Side-chain substitutions in a minibinder against a cytidylyltransferase

Target sequence: MRVTAIIPAGGYGKRMSAGIHKQLIEIAGKPILVHTLEKFQNCDCIDAIIIAVAPEILLDVEHLVKKFNLTKVVEITVGGNERQDSVYNALQMMVYHYTEIVVVHDAVRPFISCEKICEVVSACKETGAAILAVRPKETVKLGDRDNFVGQTLDRDKLWLVQTPQAFYYTILQRAYKKAYTDSFYGTDDASLVERLGVKVKIVEGLYENIKITTPEDIEFARMMLER

Starting binder, 79 residues: DDGLTAEERIAIMEARIATTRENGFHNNANAFEILVARAEKRYKENGGDDTDIKRAFRYVSKMYPINAAQYERDKRARQ

Co-folded model of the target and the binder:
């Protein structure tokens, strides 16, 4: 089956300091985005890569793709206001790039392994939809409106969701059409697929597969990539 | 190579931006404008190296038919 990765790497709606694209911060001589892309480039179960980025950096990202010889990158498109819009823009470009399985992965998760990428792809081939997740290590509480503890949740039934998330192309396309028809924005791609009534298989992820969002995450990434 | 000059590519992209905006795809039109502005700046600064103009032109040329097809579907849905 033909497998294409979508890497949403920012769009119009930046939430951080003006002018900072965290995926371009360099660690060990490479932008974080390039570390992530190399994991997919060097993974035999991935056939092609589509990147979605803010329009002001699109041409710079094309330069990086050439510089680091990322030959599986077949398209770089402009992202949207939200992550969901960025993924949708990349999905639309698949009219030019035949795809049977879509793998969506956050640009700032560089510690994913090829083994886990291929594991989630294999689970998707069997089920039509699969995601990586890890169990919480901490006790989880529901808080009330005044920030008092309302309930302690059963940690054994909870999962902290990661990417990659893999879906049949036809399933993901239907999920996105329904989301926009209903004016619905989810926090991940699986939440859109769930709204079709499609079961999503959980594959055990990696605790080190963090999303780099804070200065502490950058320091951790530096220690991991410079070893 | 399609044989177009940088100036011809810019003119075609600007016409496509205008049509994209007229058809109601304001976010796409704004994105194309940003991309073209960046490419033009590089072209002027780099002594007429049109590499970024060509890249912008490829992107706009791929996305423009997608927007046009969506416009036709939206127009039929209003009938």
């Amino acid at each position: 089956m033909r497998v294409t990765a979508i890497i949403p790497a920012g769009g119009y709606g930046k939430r951080m300091s003006a002018g900072i694209h965290k995926q371009l911060i360099e660690i060990a001589g490479k932008p974080i985005l390039v570390h992530t892309l190399e994991k997919f480039q060097n993974c035999d179960c991935i056939d092609a890569i589509i990147i979605a980025v803010a329009p002001e950096i699109l041409l710079d990202v094309e330069h990086l793709v050439k510089k680091f010889n990322l030959t599986k990158v077949v398209e770089i498109t402009v992202g949207g206001n939200e992550r969901q819009d960025s993924v949708y823009n990349a999905l639309q470009m698949m009219v030019y790039h035949y795809t049977e399985i879509v793998v969506v992965h956050d640009a700032v998760r560089p510690f994913i392994s090829c083994e886990k990428i291929c594991e989630v792809v294999s689970a998707c081939k069997e089920t039509g939809a699969a995601i990586l997740a890890v169990r919480p290590k901490e006790t989880v509480k529901l808080g009330d409106r005044d920030n008092f503890v309302g309930q302690t949740l059963d940690r054994d039934k909870l999962w902290l969701v990661q990417t990659p998330q893999a879906f049949y192309y036809t399933i993901l396309q239907r999920a996105y059409k329904k989301a926009y028809t209903d004016s619905f924005y989810g926090t991940d791609d699986a939440s859109l697929v769930e709204r079709l009534g499609v079961k999503v298989k959980i594959v055990e992820g990696l605790y080190e597969n963090i999303k780099i969002t804070t200065p502490e995450d950058i320091e951790f990434a530096r220690m991991m990539l410079e070893r | 190579d399609d044989g177009l000059t940088a100036e011809e590519r810019i003119a075609i992209m600007e016409a496509r931006i205008a049509t994209t905006r007229e058809n109601g795809f304001h976010n796409n039109a704004n994105a194309f404008e940003i991309l073209v502005a960046r490419a033009e700046k590089r072209y002027k600064e780099n002594g007429g190296d049109d590499t970024d103009i060509k890249r912008a032109f490829r992107y706009v040329s791929k996305m423009y038919p997608i927007n046009a097809a969506q416009y036709e579907r939206d127009k039929r849905a209003r009938q």

The target is 2-C-methyl-D-erythritol 4-phosphate cytidylyltransferase from Candidatus Kryptonia. One side of its site is a helix bearing nonpolar Leu58 and Leu59, acidic Asp60 and Glu62, and His63. A strand from Glu75 to Val78 and another helix, with Asn89, Gln92, Met93, Val95 and Tyr96, extend the surface, while loops supply Tyr12, Pro55 and Glu56. The binder meets this site with its second and third helices.

Each step modifies the running best and is compared with it. All structures and binding effects here are computational estimates, which only experiments could confirm.

Step 1. R55I replaces a third-helix arginine that lies against target Leu59 and forms a salt bridge with Glu62, but also sits near the like-charged Lys66. Predicted binding is much stronger, and the substitution is kept. Isoleucine still touches Leu59 and Glu62, plausibly preserving the packing without the repulsion. The pose also shifts: binder Asp52 gains a hydrogen bond to target His63, and binder Tyr59 leaves target Val78 for Leu58 and Glu62.

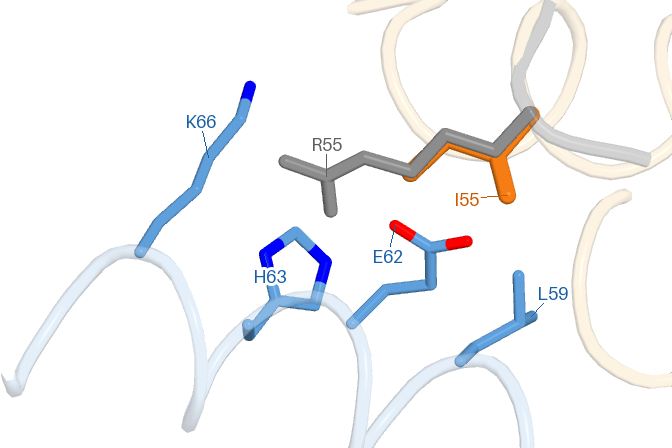
R55I, with the old side chain in gray, the new one in orange, and target Leu59, Glu62, His63 and Lys66 in blue. The close-ups each come from a single predicted structure, whose polar contacts are dashed; the text goes by what most predictions agree on, which may be fewer bonds.

Step 2. N23Q lengthens an amide side chain in the binder's first helix that has no lasting contact with the target. The prediction is essentially unchanged, and Asn23 stays. Glutamine makes no lasting contact either, which probably explains the indifference.

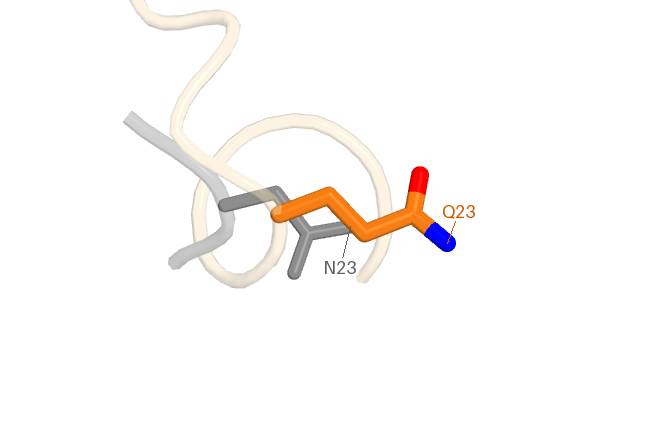
N23Q, with no target residue near enough to draw.

Step 3. N67L puts a nonpolar side chain in place of a third-helix asparagine that hydrogen-bonds to target Asn89. The variant comes out far behind in the prediction and is dropped. It cannot be placed reliably on the target, so its contacts are unknown, although a leucine side chain could not supply that bond.

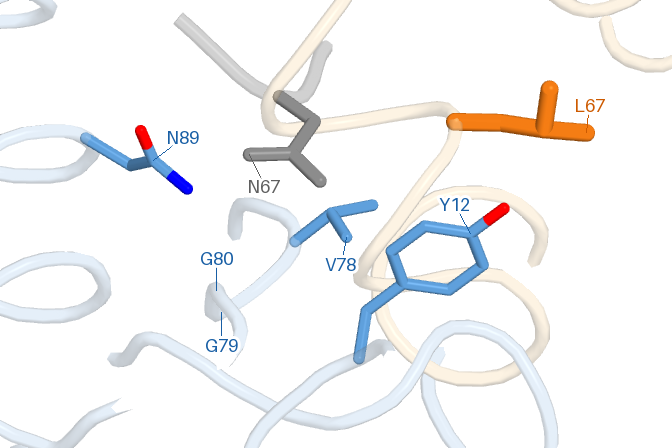
N67L overlaid on the earlier pose, with target Tyr12, Val78, Gly79, Gly80 and Asn89.

Step 4. N67H exchanges the same partner of target Asn89 for a polar ring. This too is predicted to be severely damaging, and Asn67 remains. Again no dependable pose emerges. Since histidine can form hydrogen bonds, the two results suggest that asparagine's compact size or particular geometry matters more than polarity alone.

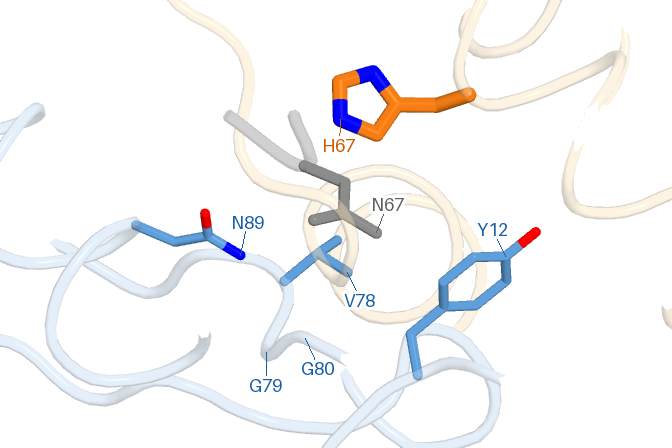
N67H overlaid on the earlier pose, with target Tyr12, Val78, Gly79, Gly80 and Asn89.

Step 5. R58I removes a third-helix arginine that forms a salt bridge with target Glu62. The variant is predicted to bind more weakly and is set aside. Isoleucine finds no steady partner, and binder residues 67 to 69 lose their contacts with target Asn89. Unlike position 55, this position apparently offers no packing to compensate for the lost charge pair.

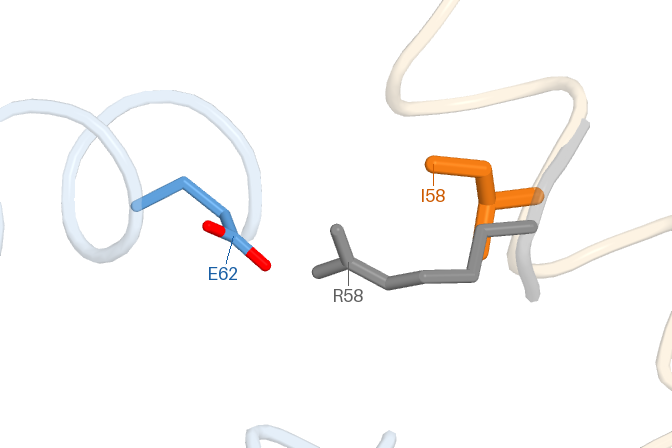
R58I beside target Glu62.

Step 6. I34Y and Y64Q come together. Binder Ile34, in the second helix, rests on target Tyr12, Pro55 and Glu56, while binder Tyr64, in the third, covers target Met93, Val95 and Tyr96. Predicted binding is much weaker, and neither substitution is kept. Tyr34 retains only Pro55, and Gln64 only Tyr96, to which it adds a hydrogen bond. Reduced packing is a likely cause, but either change could be responsible.

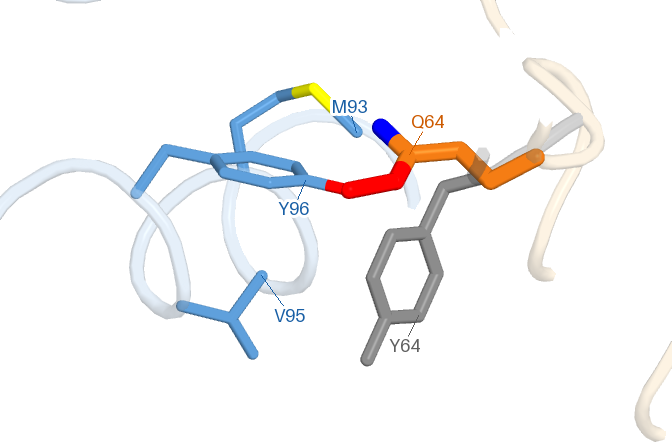
Y64Q with target Met93, Val95 and Tyr96.

Step 7. I66M swaps a branched third-helix residue, currently against target Val78, for a longer, more flexible one. It comes out behind in the prediction, so Ile66 stays. Methionine settles on no target residue, suggesting that nonpolar character is insufficient here without a suitable shape.

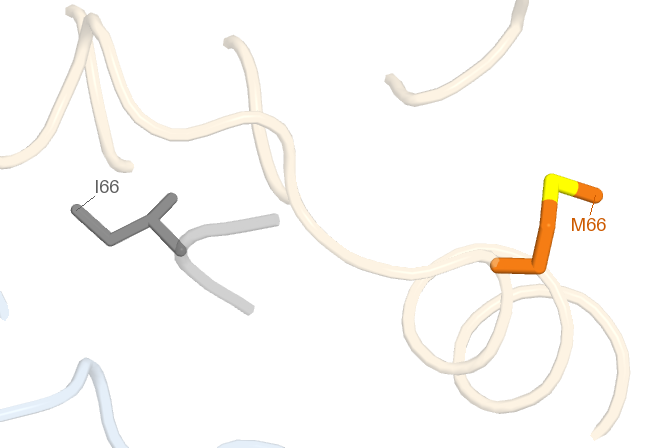
I66M with the old binder overlaid on the new pose and no target residue within drawing range.

Step 8. D52Q neutralizes and lengthens a third-helix aspartate that touches target Leu59 and hydrogen-bonds to His63. The variant is predicted to bind far more weakly and is discarded. Its placement is too uncertain to read contacts from, but a short carboxylate may suit the histidine better than a longer amide does.

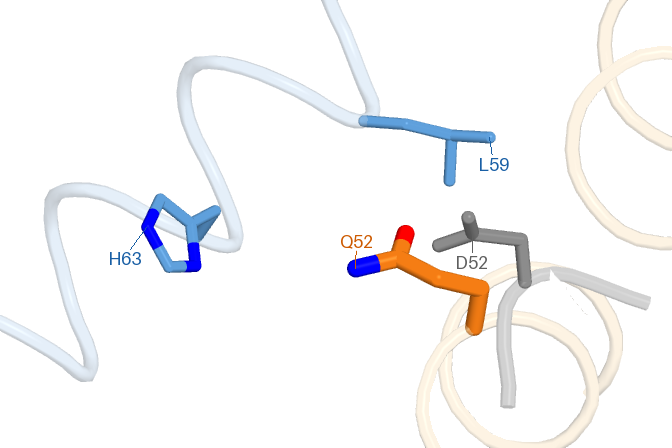
D52Q with target Leu59 and His63.

Step 9. I55E and I66L alter two binder isoleucines, the first against target Leu59 and Glu62, the second against Val78. The pair is predicted to be highly damaging and is not retained. In a shifted pose, binder Leu66 meets target Gln92, and binder Glu55 lies near the negative charge of target Glu62. Repulsion is a reasonable explanation, though its effect cannot be separated from that of I66L.

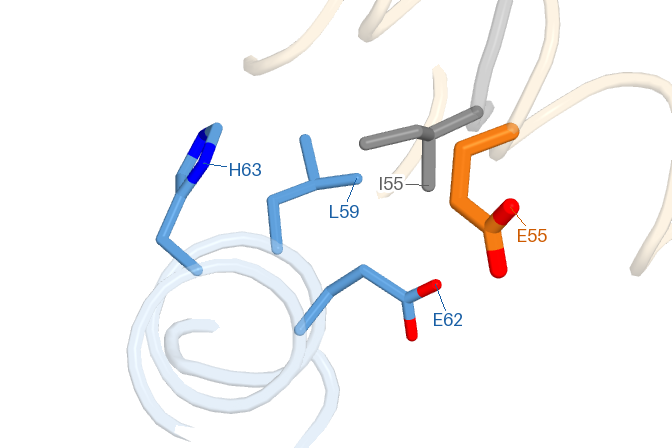
I55E with target Leu59, Glu62 and His63.

Step 10. R38T and R76W replace two binder arginines. Arg38, in the second helix, lies against target Glu56 and hydrogen-bonds to its backbone, while Arg76, in the third, bonds to the backbone of target Tyr180. The pair is predicted to be tolerated, with no clear gain, so the running best stands. Thr38 touches target Leu59, and Trp76 has no steady partner. Binder Ala31 gains target Pro55, perhaps offsetting losses elsewhere, including the bond from binder Asn67 to target Asn89.

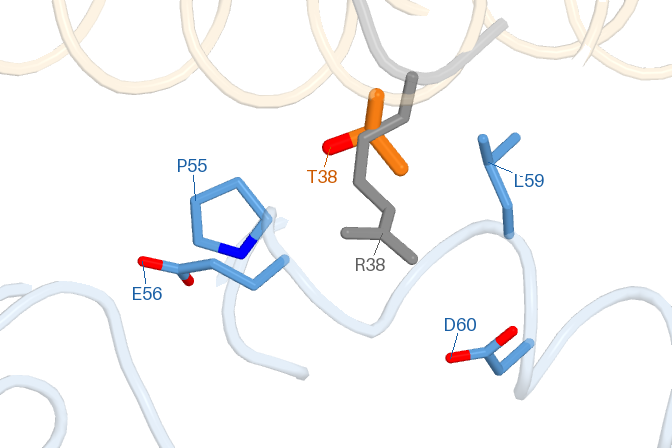
R38T with target Pro55, Glu56, Leu59 and Asp60.

Step 11. R38E and R76A replace the same arginines, which bond to the target backbone at Glu56 and Tyr180. This variant comes out ahead in the prediction, and both substitutions carry forward. Binder Glu38 leans on target Leu59, binder Ala31 gains target Pro55, and Ala76 makes no lasting contact. These contacts resemble those of step 10, so they do not explain the gain, and neither substitution can take sole credit.

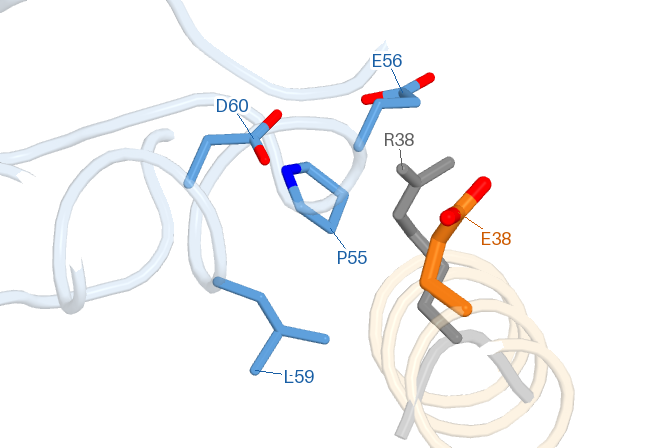
R38E with target Pro55, Glu56, Leu59 and Asp60.

Step 12. Y59T shrinks a third-helix tyrosine that contacts target Leu58, Glu62 and Ile76, with hydrogen bonds to Glu62 and the Ile76 backbone. The variant is predicted to bind more tightly and becomes the running best. Threonine only grazes target Leu58, Ile76 and Val78, but binder Lys62, Met63 and Ile66 gain packing against target Tyr96, Asn89 and Gln92, respectively. Removing the bulky ring may let the rest of the helix seat more closely.

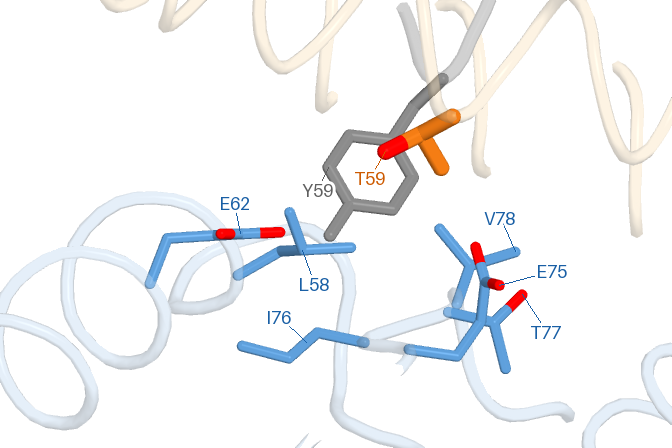
Y59T with target Leu58, Glu62 and Glu75 through Val78.

Step 13. I66V trims one carbon from binder Ile66, which by now nestles among target Gln92, Met93, Val95 and Tyr96. Predicted binding is far weaker, and isoleucine is retained. No trustworthy pose is available to show why. Valine may be too short for this patch, and together with the methionine result this suggests a narrow preference for shape.

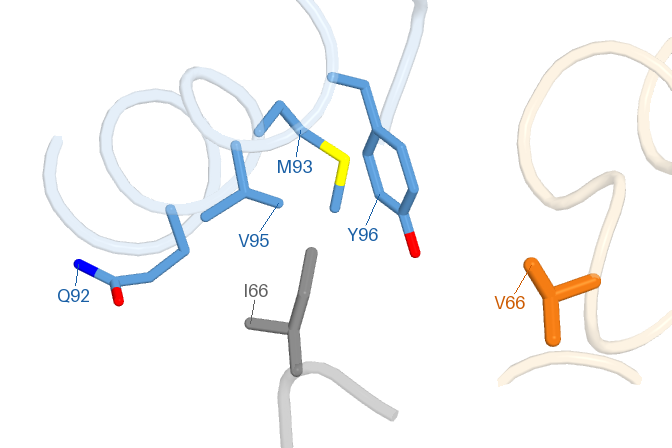
I66V overlaid on the earlier pose, with target Gln92, Met93, Val95 and Tyr96.

Step 14. F32S puts a small polar residue in place of a second-helix phenylalanine resting on target Val78. The variant falls far behind in the prediction and is dropped. Serine has no steady contact, and the binder adopts a different pose. The ring probably helps hold the binder's orientation, and may also support its fold.

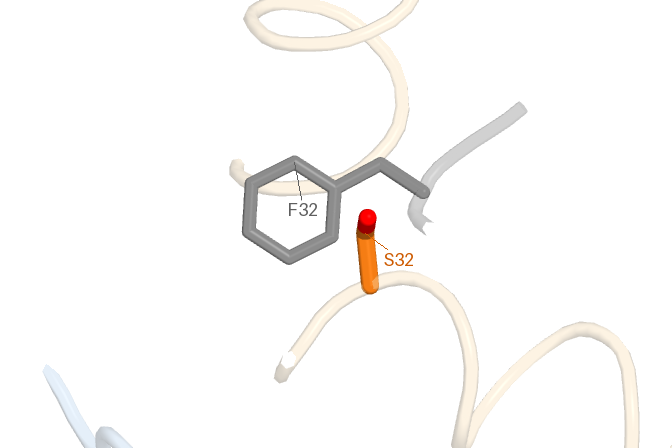
F32S with the old binder overlaid on the new pose and no target residue near enough to show.

Step 15. L35S replaces the binder leucine one turn further along, which lies against target Leu58 and Leu59. It is predicted to be very damaging, so Leu35 stays. Serine holds neither partner, the pose shifts, and binder Glu38 and Ile66 lose target Leu59 and Tyr96, respectively. A short hydroxyl side chain is presumably a poor cover for this nonpolar patch.

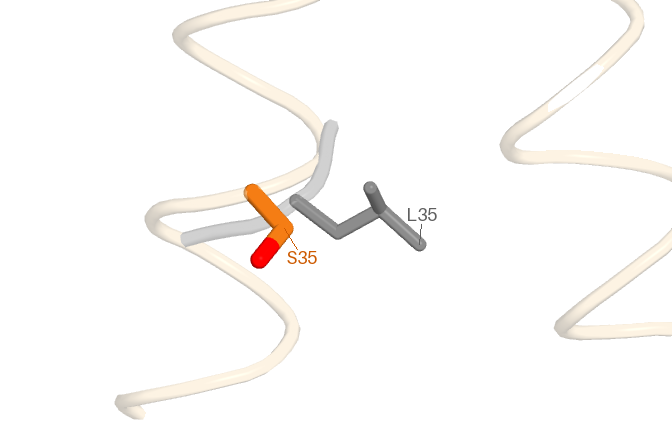
L35S with the old binder overlaid on the new pose and no target residue close enough to draw.

Step 16. P65A changes a third-helix proline that has no persistent target contact. The substitution is predicted to be strongly advantageous and is kept. Alanine merely brushes target Tyr96, while binder Lys62 gains packing on target Met93. These modest changes suggest a benefit within the binder itself: proline lacks the backbone hydrogen needed for regular helical bonding, whereas alanine favors a helix and may steady neighboring Ile66.

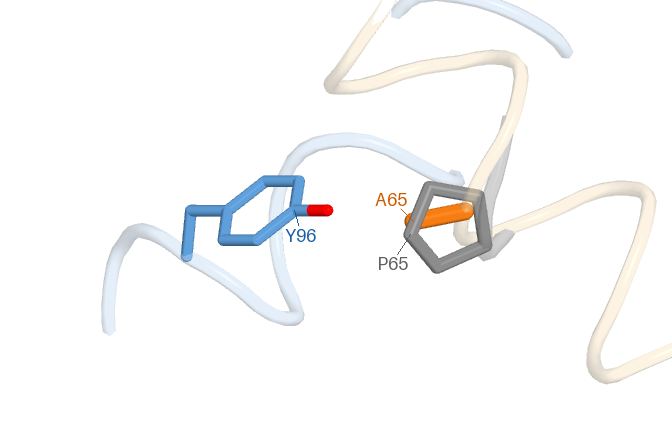
P65A beside target Tyr96.

Step 17. E38K reverses the charge of binder Glu38, which touches target Leu59. Predicted binding is about the same, and glutamate stays. Lysine lies against target Glu56 instead, and binder Ala31 gains target Tyr12. Since opposite charges fare alike, the negative charge at position 38 is unlikely to explain step 11.

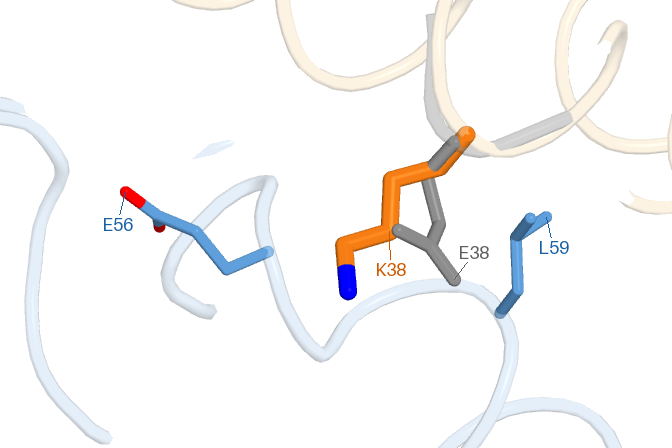
E38K with target Glu56 and Leu59.

The best design overall comes from step 16. It carries R38E, R55I, Y59T, P65A and R76A, and is predicted to bind much more tightly than the start, with a confidently modelled interface.

Final binder: DDGLTAEERIAIMEARIATTRENGFHNNANAFEILVAEAEKRYKENGGDDTDIKIAFRTVSKMYAINAAQYERDKAARQ

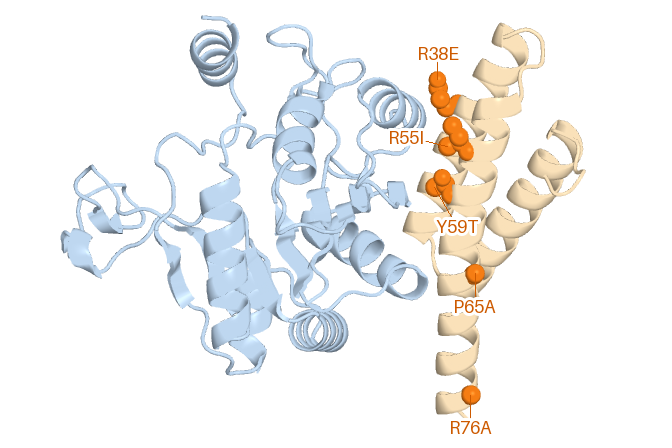
The final complex, with the target in pale blue, the binder in pale orange, and side chains that differ from the start as orange spheres.

For this target, the predictions favor well-fitted nonpolar side chains on both contacting helices. Binder Leu35 and Ile55 cover the patch around target Leu59, binder Phe32 meets target Val78, and binder Ile66 fits among target Gln92, Met93, Val95 and Tyr96. Binder Ile34 spans target Tyr12, Pro55 and Glu56, though no step tests it alone.

Among the binder's polar residues, the predictions favor keeping Asp52 opposite target His63. They also favor Arg58 and Asn67 where these are tested, although neither holds a steady contact in the final model. Binder position 59 does better with a small threonine than with tyrosine, position 65 prefers helix-forming alanine to proline, and position 38 accepts either charge. The predictions argue against serine at binder positions 32 and 35, against methionine or valine at 66 and, less certainly, against an acidic residue at 55 beside target Glu62.